Client: How does an antibody grip a site where hydrophobic side chains sit among charges, beside a glycine loop offering little but backbone? My target is a Providencia protein of the glyoxalase/bleomycin resistance protein/dioxygenase superfamily.

Target sequence: MKLTSIDHVHVYVDDLNEAVKWYKDILFFTVTPKYKFWFDQGGPLVINNNDVHLSLFKRASQSTGNTIAFGTDKTTLMEFIEHLRINNIQFSIVDHDVSISIYFTDPYENKYEITTYEHFKI

Starting Fv: VH: QVQLQESGPGLVKPSQTLSLTCSFSGFIFEYYQAAYGWIRQPSGKGLEWLAYIDGEGNTEYNPSLKSRLTISKDTSKNQVSLKITSVTAADTAVYFCARLYDNIFFYWGQGTLVTVSS VL: DIQMTQSTSSLSASVGDRVTITCRASQRIKGNLAWYQQKPGKAVKLLIYYSYILHSGVPSRFSGSGSGTDYTLTISSLQQEDFATYFCQQTRSTPLTFGQGTKLEIK

Co-folded model of the target and the binder:
Amino acid sequence: MKLTSIDHVHVYVDDLNEAVKWYKDILFFTVTPKYKFWFDQGGPLVINNNDVHLSLFKRASQSTGNTIAFGTDKTTLMEFIEHLRINNIQFSIVDHDVSISIYFTDPYENKYEITTYEHFKI
Amino acid sequence: QVQLQESGPGLVKPSQTLSLTCSFSGFIFEYYQAAYGWIRQPSGKGLEWLAYIDGEGNTEYNPSLKSRLTISKDTSKNQVSLKITSVTAADTAVYFCARLYDNIFFYWGQGTLVTVSS
Amino acid sequence: DIQMTQSTSSLSASVGDRVTITCRASQRIKGNLAWYQQKPGKAVKLLIYYSYILHSGVPSRFSGSGSGTDYTLTISSLQQEDFATYFCQQTRSTPLTFGQGTKLEIK
Repeated sequence: MKLTSIDHVHVYVDDLNEAVKWYKDILFFTVTPKYKFWFDQGGPLVINNNDVHLSLFKRASQSTGNTIAFGTDKTTLMEFIEHLRINNIQFSIVDHDVSISIYFTDPYENKYEITTYEHFKI
Repeated sequence: QVQLQESGPGLVKPSQTLSLTCSFSGFIFEYYQAAYGWIRQPSGKGLEWLAYIDGEGNTEYNPSLKSRLTISKDTSKNQVSLKITSVTAADTAVYFCARLYDNIFFYWGQGTLVTVSS
Repeated sequence: DIQMTQSTSSLSASVGDRVTITCRASQRIKGNLAWYQQKPGKAVKLLIYYSYILHSGVPSRFSGSGSGTDYTLTISSLQQEDFATYFCQQTRSTPLTFGQGTKLEIK
């Protein structure tokens, strides 16, 4: 038996409207049109960037989860670094020998990594 | 298909209790943070939110009317009810049931007219 | 409490016109705004939430914008079926409050 992919990840936020705006402006996610009907009934608010899907839920008592890592190429990672700097997002850059990563959080303490295996010297 | 249907007495005398029931169907899952609520509209006037109750039984009331309002939910019957005590002519309106999430009214019933008159 | 004001109670326009309906909140609502359409004898219909997100099945000629306290609903090319009353509602906090409504009449 084989798993095909990670289909989506559940992300808990304090305010759904604020989150939609932040994820659009910072990580270029948009509301996924074909899953809007789940939200109409009180289910997840699904957002996507390409094939990457997050299901946003309004936080009740849930803690933040593990770090979610997105893979990119070198050019895209360098664009994200400049984008985060321009938007005053605190982040760290880490050299993992075979990869370069940046680490940051959303406004709700959800942890993110953006990584590339196209290694380069910072 | 989401369906909401209001049921009420049509005519109520002043000082009595107005009782309304909303029957709902067509939902795929019962999401606990989703709620059912009541909104009213006097003839030729705007909309006034009254109350809501969520899947966990948490209630919120319009504070201007809170002392006269009771909202309750019977999940075994797929019904939400509203009672308004001590009615006056000012309570004459069309009453709407709605389903909401995050304070957004996604689905509305057709409304039922209630007239308070002697 | 947050009060919502629609300063225009009625508006006349022709089929094909671009129409803008405005809504003001008494304090900042951070885009927590919904728009509704009410036609005589019909259920109220959600058009837009979070100030700009179209509800499923709403025609793309409808759009919303605004920030802070000032919000707008735009119909880019008015159709015959758009004759209705339009309400804004803040979704920021209870008590949930609506604007007084703007009746759109087709000339």

Consultant: Every structure and outcome here is predicted, and nothing is measured. Numbering is sequential along each chain, and binder residues are marked heavy or light. Initially, heavy CDR-H1 and CDR-H3 cover target F39 through G43 and reach K58, while the light chain meets target L16, N17, K36 and F39.

Client: Would heavy Y32P + heavy Y101N + light Y52D bind more weakly or more strongly than the starting design, our incumbent?

Consultant: Probably neither; predicted binding is roughly equal. Heavy Y101 rests against target L16, F39 and G42; asparagine keeps G42 and hydrogen-bonds to the F39 backbone. The other new residues make no lasting contact, and heavy Q33 loses its bond to the target K58 backbone.

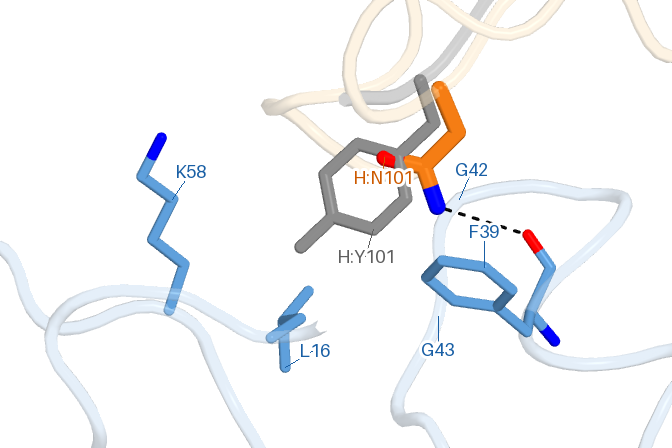
Heavy Y101N near target L16, F39, G42 and K58, with the old side chain gray, the new orange and target residues blue. These views use one predicted model apiece and draw its polar contacts as dashes; a bond that most other predictions lack is treated as absent in the text.

Client: Evaluate the effect of heavy R99Y + light Y50I + light H55K on affinity.

Consultant: Predicted affinity decreases sharply. In the incumbent, heavy R99 bonds to the target Q41 backbone, light Y50 covers target L16, N17 and F39, and light H55 grazes target D40. The mutant cannot be placed reliably, so its contacts are unknown.

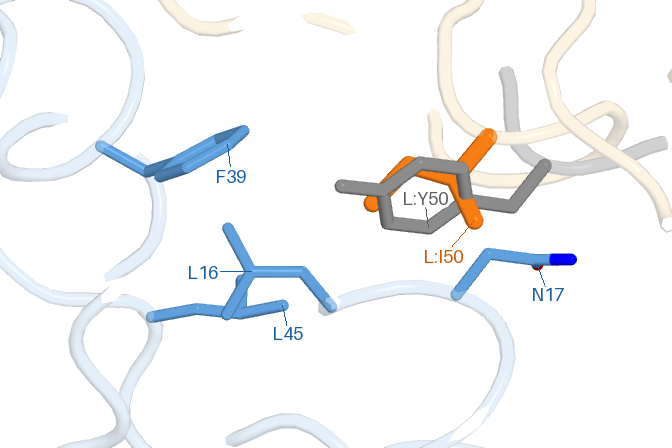
Light Y50I beside target L16, N17, F39 and L45.

Client: What is your verdict on heavy Y107H + light Y50N?

Consultant: Very unfavourable; modelled binding plunges. Heavy Y107 normally lies against target D40 and Q41, and light Y50 against target L16, N17 and F39. Smaller polar replacements may cover these surfaces poorly, but no dependable structure emerges to check that.

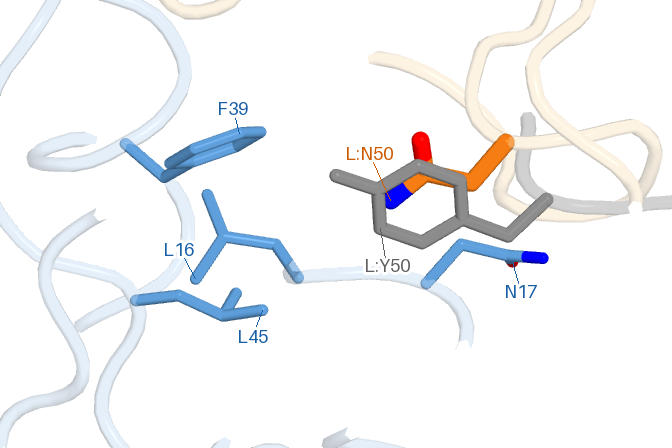
Light Y50N beside target L16, N17, F39 and L45.

Client: Can heavy Y31Q + light N32L + light Y52L out-bind the incumbent?

Consultant: No, it is predicted to fall far short, with its placement uncertain. It removes the heavy Y31 ring from target Q41 through G43, and leucine cannot reproduce light N32's hydrogen bond to target N17. Either could matter; light Y52 only brushes target V20.

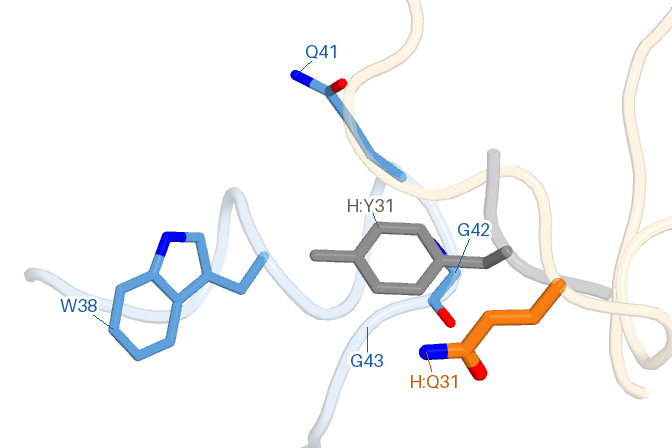
Heavy Y31Q with target W38, Q41, G42 and G43.

Client: Should light Y50L + light L54W be avoided?

Consultant: Yes, computed binding drops steeply, leaving no trustworthy arrangement. Light L54 bonds to target K36 through its backbone, which tryptophan could also do. Isoleucine, asparagine and leucine at light 50 all accompany large losses, suggesting that target L16 and N17 prefer a broad ring, though none is tested alone.

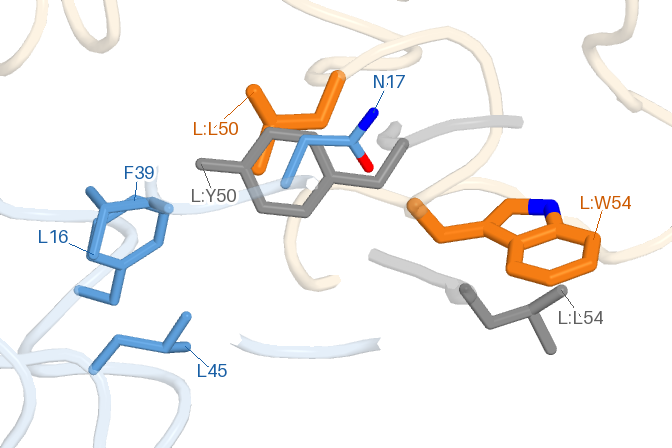
Light Y50L + light L54W, with target L16, N17, F39 and L45.

Client: Which way does affinity move with heavy Y101N + light N32D?

Consultant: Predicted affinity stays about level. Heavy N101 again exchanges contact with target L16 for an F39 backbone bond. Light D32 keeps the bond to target N17 but approaches negatively charged D15, while light R92 gains salt bridges to target D15 and E18. Gains and costs may cancel.

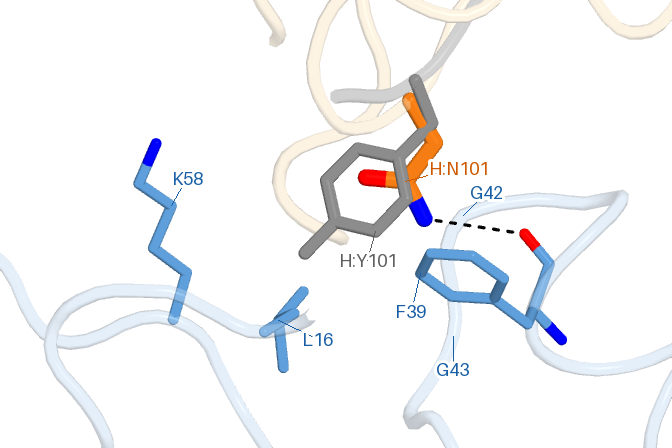
Heavy Y101N among target L16, F39, G42, G43 and K58.

Client: Would heavy A34W + heavy D102W bind more weakly or more strongly?

Consultant: Much more weakly, the prediction says, with no settled binding mode. Tryptophan cannot preserve heavy D102's salt bridge to target K58, and may be too bulky where heavy A34 skims target Q41 and G42.

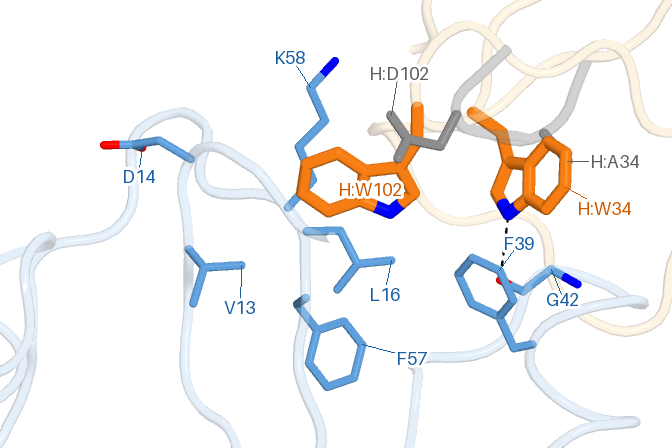
Heavy A34W + heavy D102W, with target L16, F39, G42, F57 and K58.

Client: Assess heavy Y31E + heavy F106H for affinity.

Consultant: Expected affinity decreases. Heavy E31 abandons tyrosine's contacts with target Q41 through G43. Heavy H106 bonds to the target D40 backbone and reaches G42, but lacks phenylalanine's contact with F39. Light N32 also releases target N17. New bonds apparently fail to repay these losses.

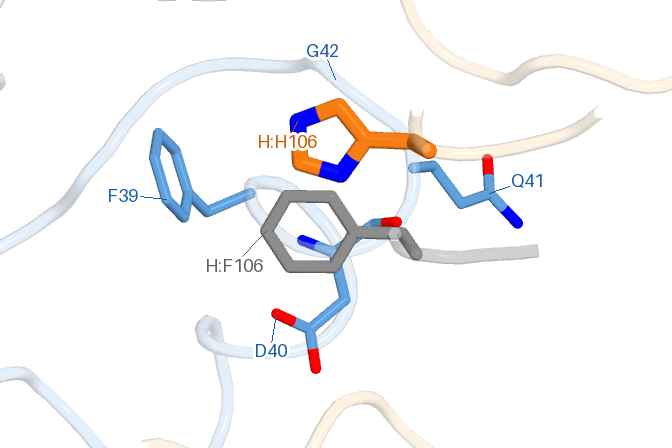
Heavy F106H beside target F39, D40, Q41 and G42.

Client: How would you judge heavy R99Y + heavy Y101A?

Consultant: Unfavourable; predicted binding goes down. Heavy Y99 keeps arginine's bond to the target Q41 backbone and adds one to G42. Heavy A101, however, loses target L16 and scarcely reaches F39 and G42, which may be the cost.

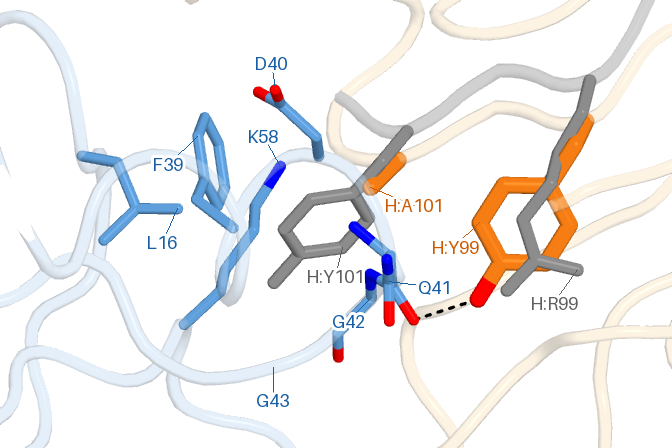
Heavy R99Y + heavy Y101A, with target L16 and F39 through G43.

Client: Can heavy Y32P + light Y52D beat the incumbent?

Consultant: Yes, it is predicted to bind better and becomes the incumbent. Direct contacts do not explain why: neither new residue holds the target, and heavy Q33 loses its bond to target K58. The same pair only ties when heavy Y101N is included, so that substitution seems costly in this setting.

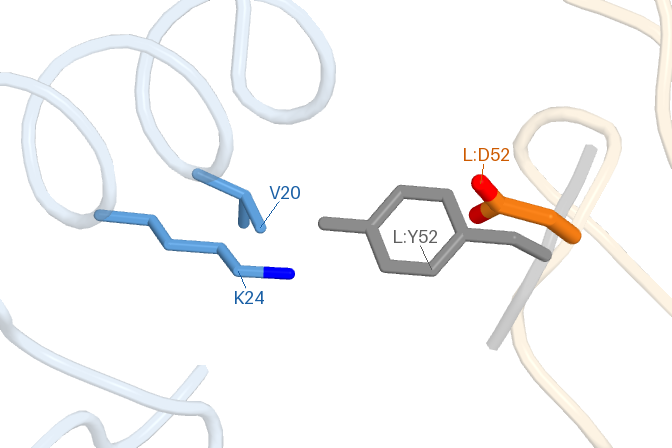
Light Y52D with target V20 and K24.

Client: Should I avoid adding heavy Y31F + heavy Y101N?

Consultant: Yes, modelled binding drops. Without its hydroxyl, heavy 31 keeps target G42 and G43 but swaps Q41 for P44. Heavy N101 gives up target L16 and bonds to the F39 and G43 backbones. Light H55 and S56 lose their hydrogen bonds to target D40, possibly contributing.

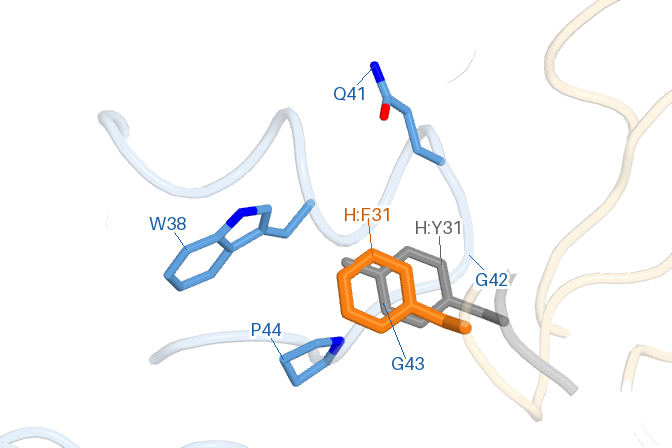
Heavy Y31F beside target W38 and Q41 through P44.

Client: Where does affinity go with heavy D102Y + light S56A?

Consultant: Far downward in the prediction, with no credible complex. The substitutions remove the carboxylate pairing with target K58 and a serine bonded to target D40. Both mutants replacing heavy D102 fare badly, suggesting that its charge or small size matters.

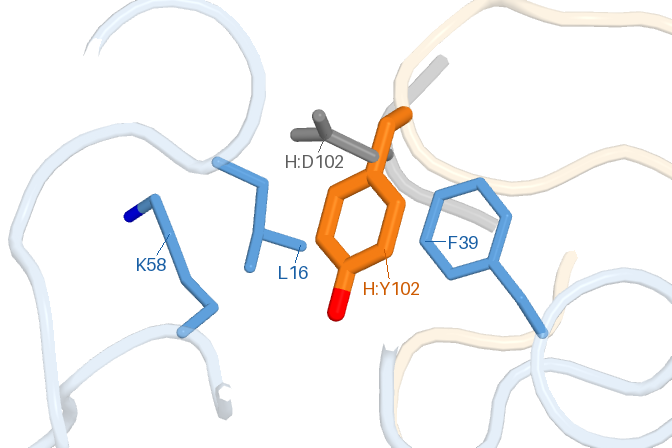
Heavy D102Y near target L16, F39 and K58.

Client: Would heavy Y31T + light N32T weaken or strengthen binding?

Consultant: It is expected to weaken it. Heavy T31 reaches only target G42, and light T32 touches target N17 without asparagine's hydrogen bond. Light G31's backbone bond to that residue goes too. Threonine may be too short at both positions.

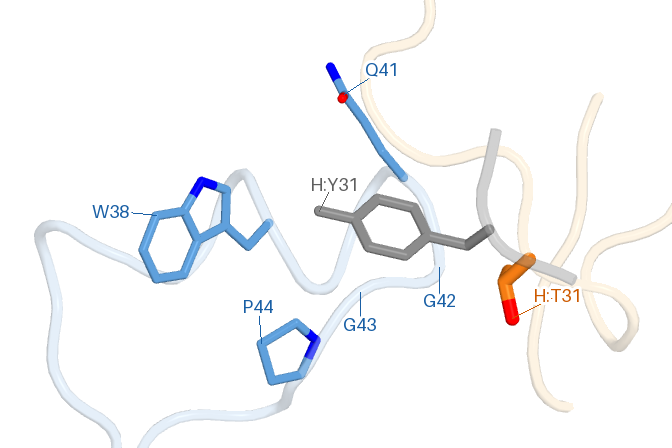
Heavy Y31T beside target W38 and Q41 through P44.

Client: Evaluate heavy E30D + heavy Y101N + heavy F106P.

Consultant: Predicted affinity increases, making this the incumbent. Heavy N101 trades target L16 for backbone bonds to F39 and G43, a plausible fit between an amide and an exposed loop. Heavy P106 keeps target D40 but leaves F39, and heavy 30 has no stable contact either way. Heavy V2 and F29 now meet target Q41 as heavy Y31 leaves it, and heavy F29 also reaches target W38. Given heavy Y101N's mixed history, credit belongs to the combination.

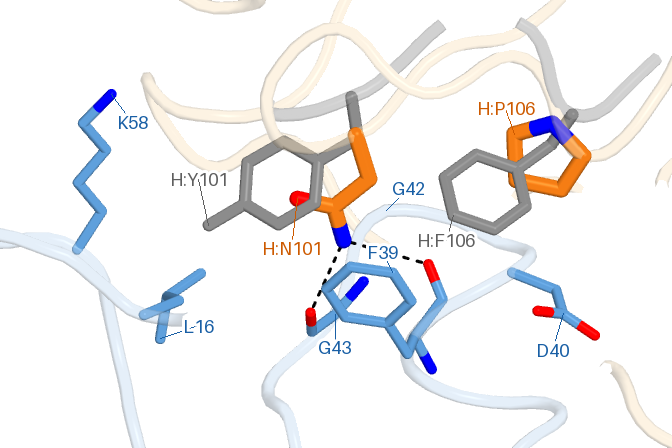
Heavy Y101N + heavy F106P, with target L16, F39, D40, G42 and G43.

Client: What verdict does light N32D + light H55Q get?

Consultant: Favourable; computed binding rises, and both are carried forward. Light Q55 keeps histidine's hydrogen bond to target D40 and adds K36, perhaps because its amide both donates and accepts. Light Y49 shifts from target F39 to K36, although light L54's backbone bond there disappears. Light D32 still bonds to target N17 despite nearby D15. Neither substitution is isolated.

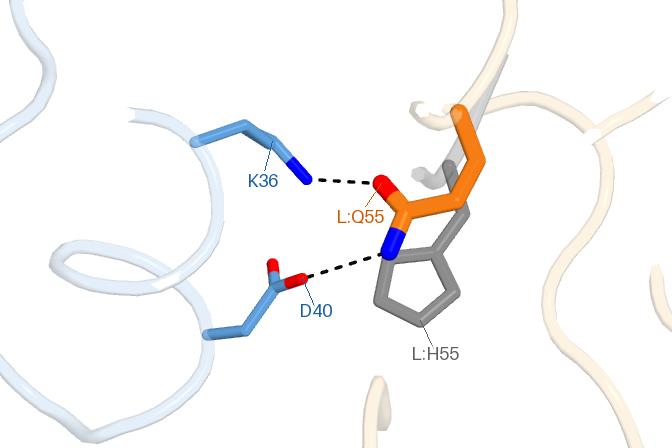
Light H55Q with target K36 and D40.

Client: Can heavy F29T + heavy D30E + light D32N out-bind that incumbent?

Consultant: No, its predicted binding falls short. Heavy F29 lies across target W38, G42 and G43, whereas threonine makes no lasting contact, a plausible cause. Heavy E30 loses a faint touch on target G42. Light N32 keeps the bond to target N17 and removes the like-charge pairing, without rescuing the mutant.

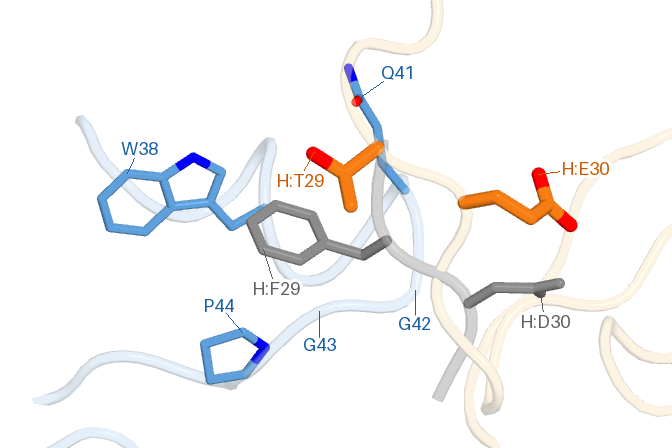
Heavy F29T + heavy D30E, with target W38 and Q41 through P44.

Client: Which design comes out best?

Consultant: The one carrying heavy E30D + Y32P + Y101N + F106P and light N32D + Y52D + H55Q. It is predicted to bind far better than the start, with a confidently modelled interface.

Final sequence: VH: QVQLQESGPGLVKPSQTLSLTCSFSGFIFDYPQAAYGWIRQPSGKGLEWLAYIDGEGNTEYNPSLKSRLTISKDTSKNQVSLKITSVTAADTAVYFCARLNDNIFPYWGQGTLVTVSS VL: DIQMTQSTSSLSASVGDRVTITCRASQRIKGDLAWYQQKPGKAVKLLIYYSDILQSGVPSRFSGSGSGTDYTLTISSLQQEDFATYFCQQTRSTPLTFGQGTKLEIK

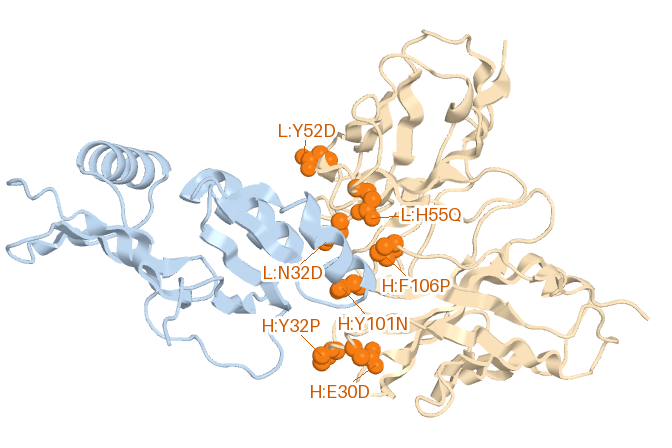
The whole final complex, with the target pale blue, the binder pale orange and side chains differing from the start as orange spheres.

Client: So what does this target want from a binder?

Consultant: The predictions favour aromatic cover over target W38 through G43, from heavy F27, F29, Y31 and Y107, with heavy R99 and N101 donating hydrogen bonds to its backbone. That asparagine features in a gain only alongside heavy D30 and P106. They also favour an acid at heavy 102 for target K58, tyrosine at light 50 over target L16 and N17, and a hydrogen-bonding side chain at light 32 for target N17. In the best design, light Q55 bridges target K36 and D40, and light R92 pairs with target D15.

They argue against small replacements at heavy 29 and 31, non-aromatic residues at light 50, and bulky rings at heavy 34 or 102. Since the substitutions come in groups, each preference remains an inference.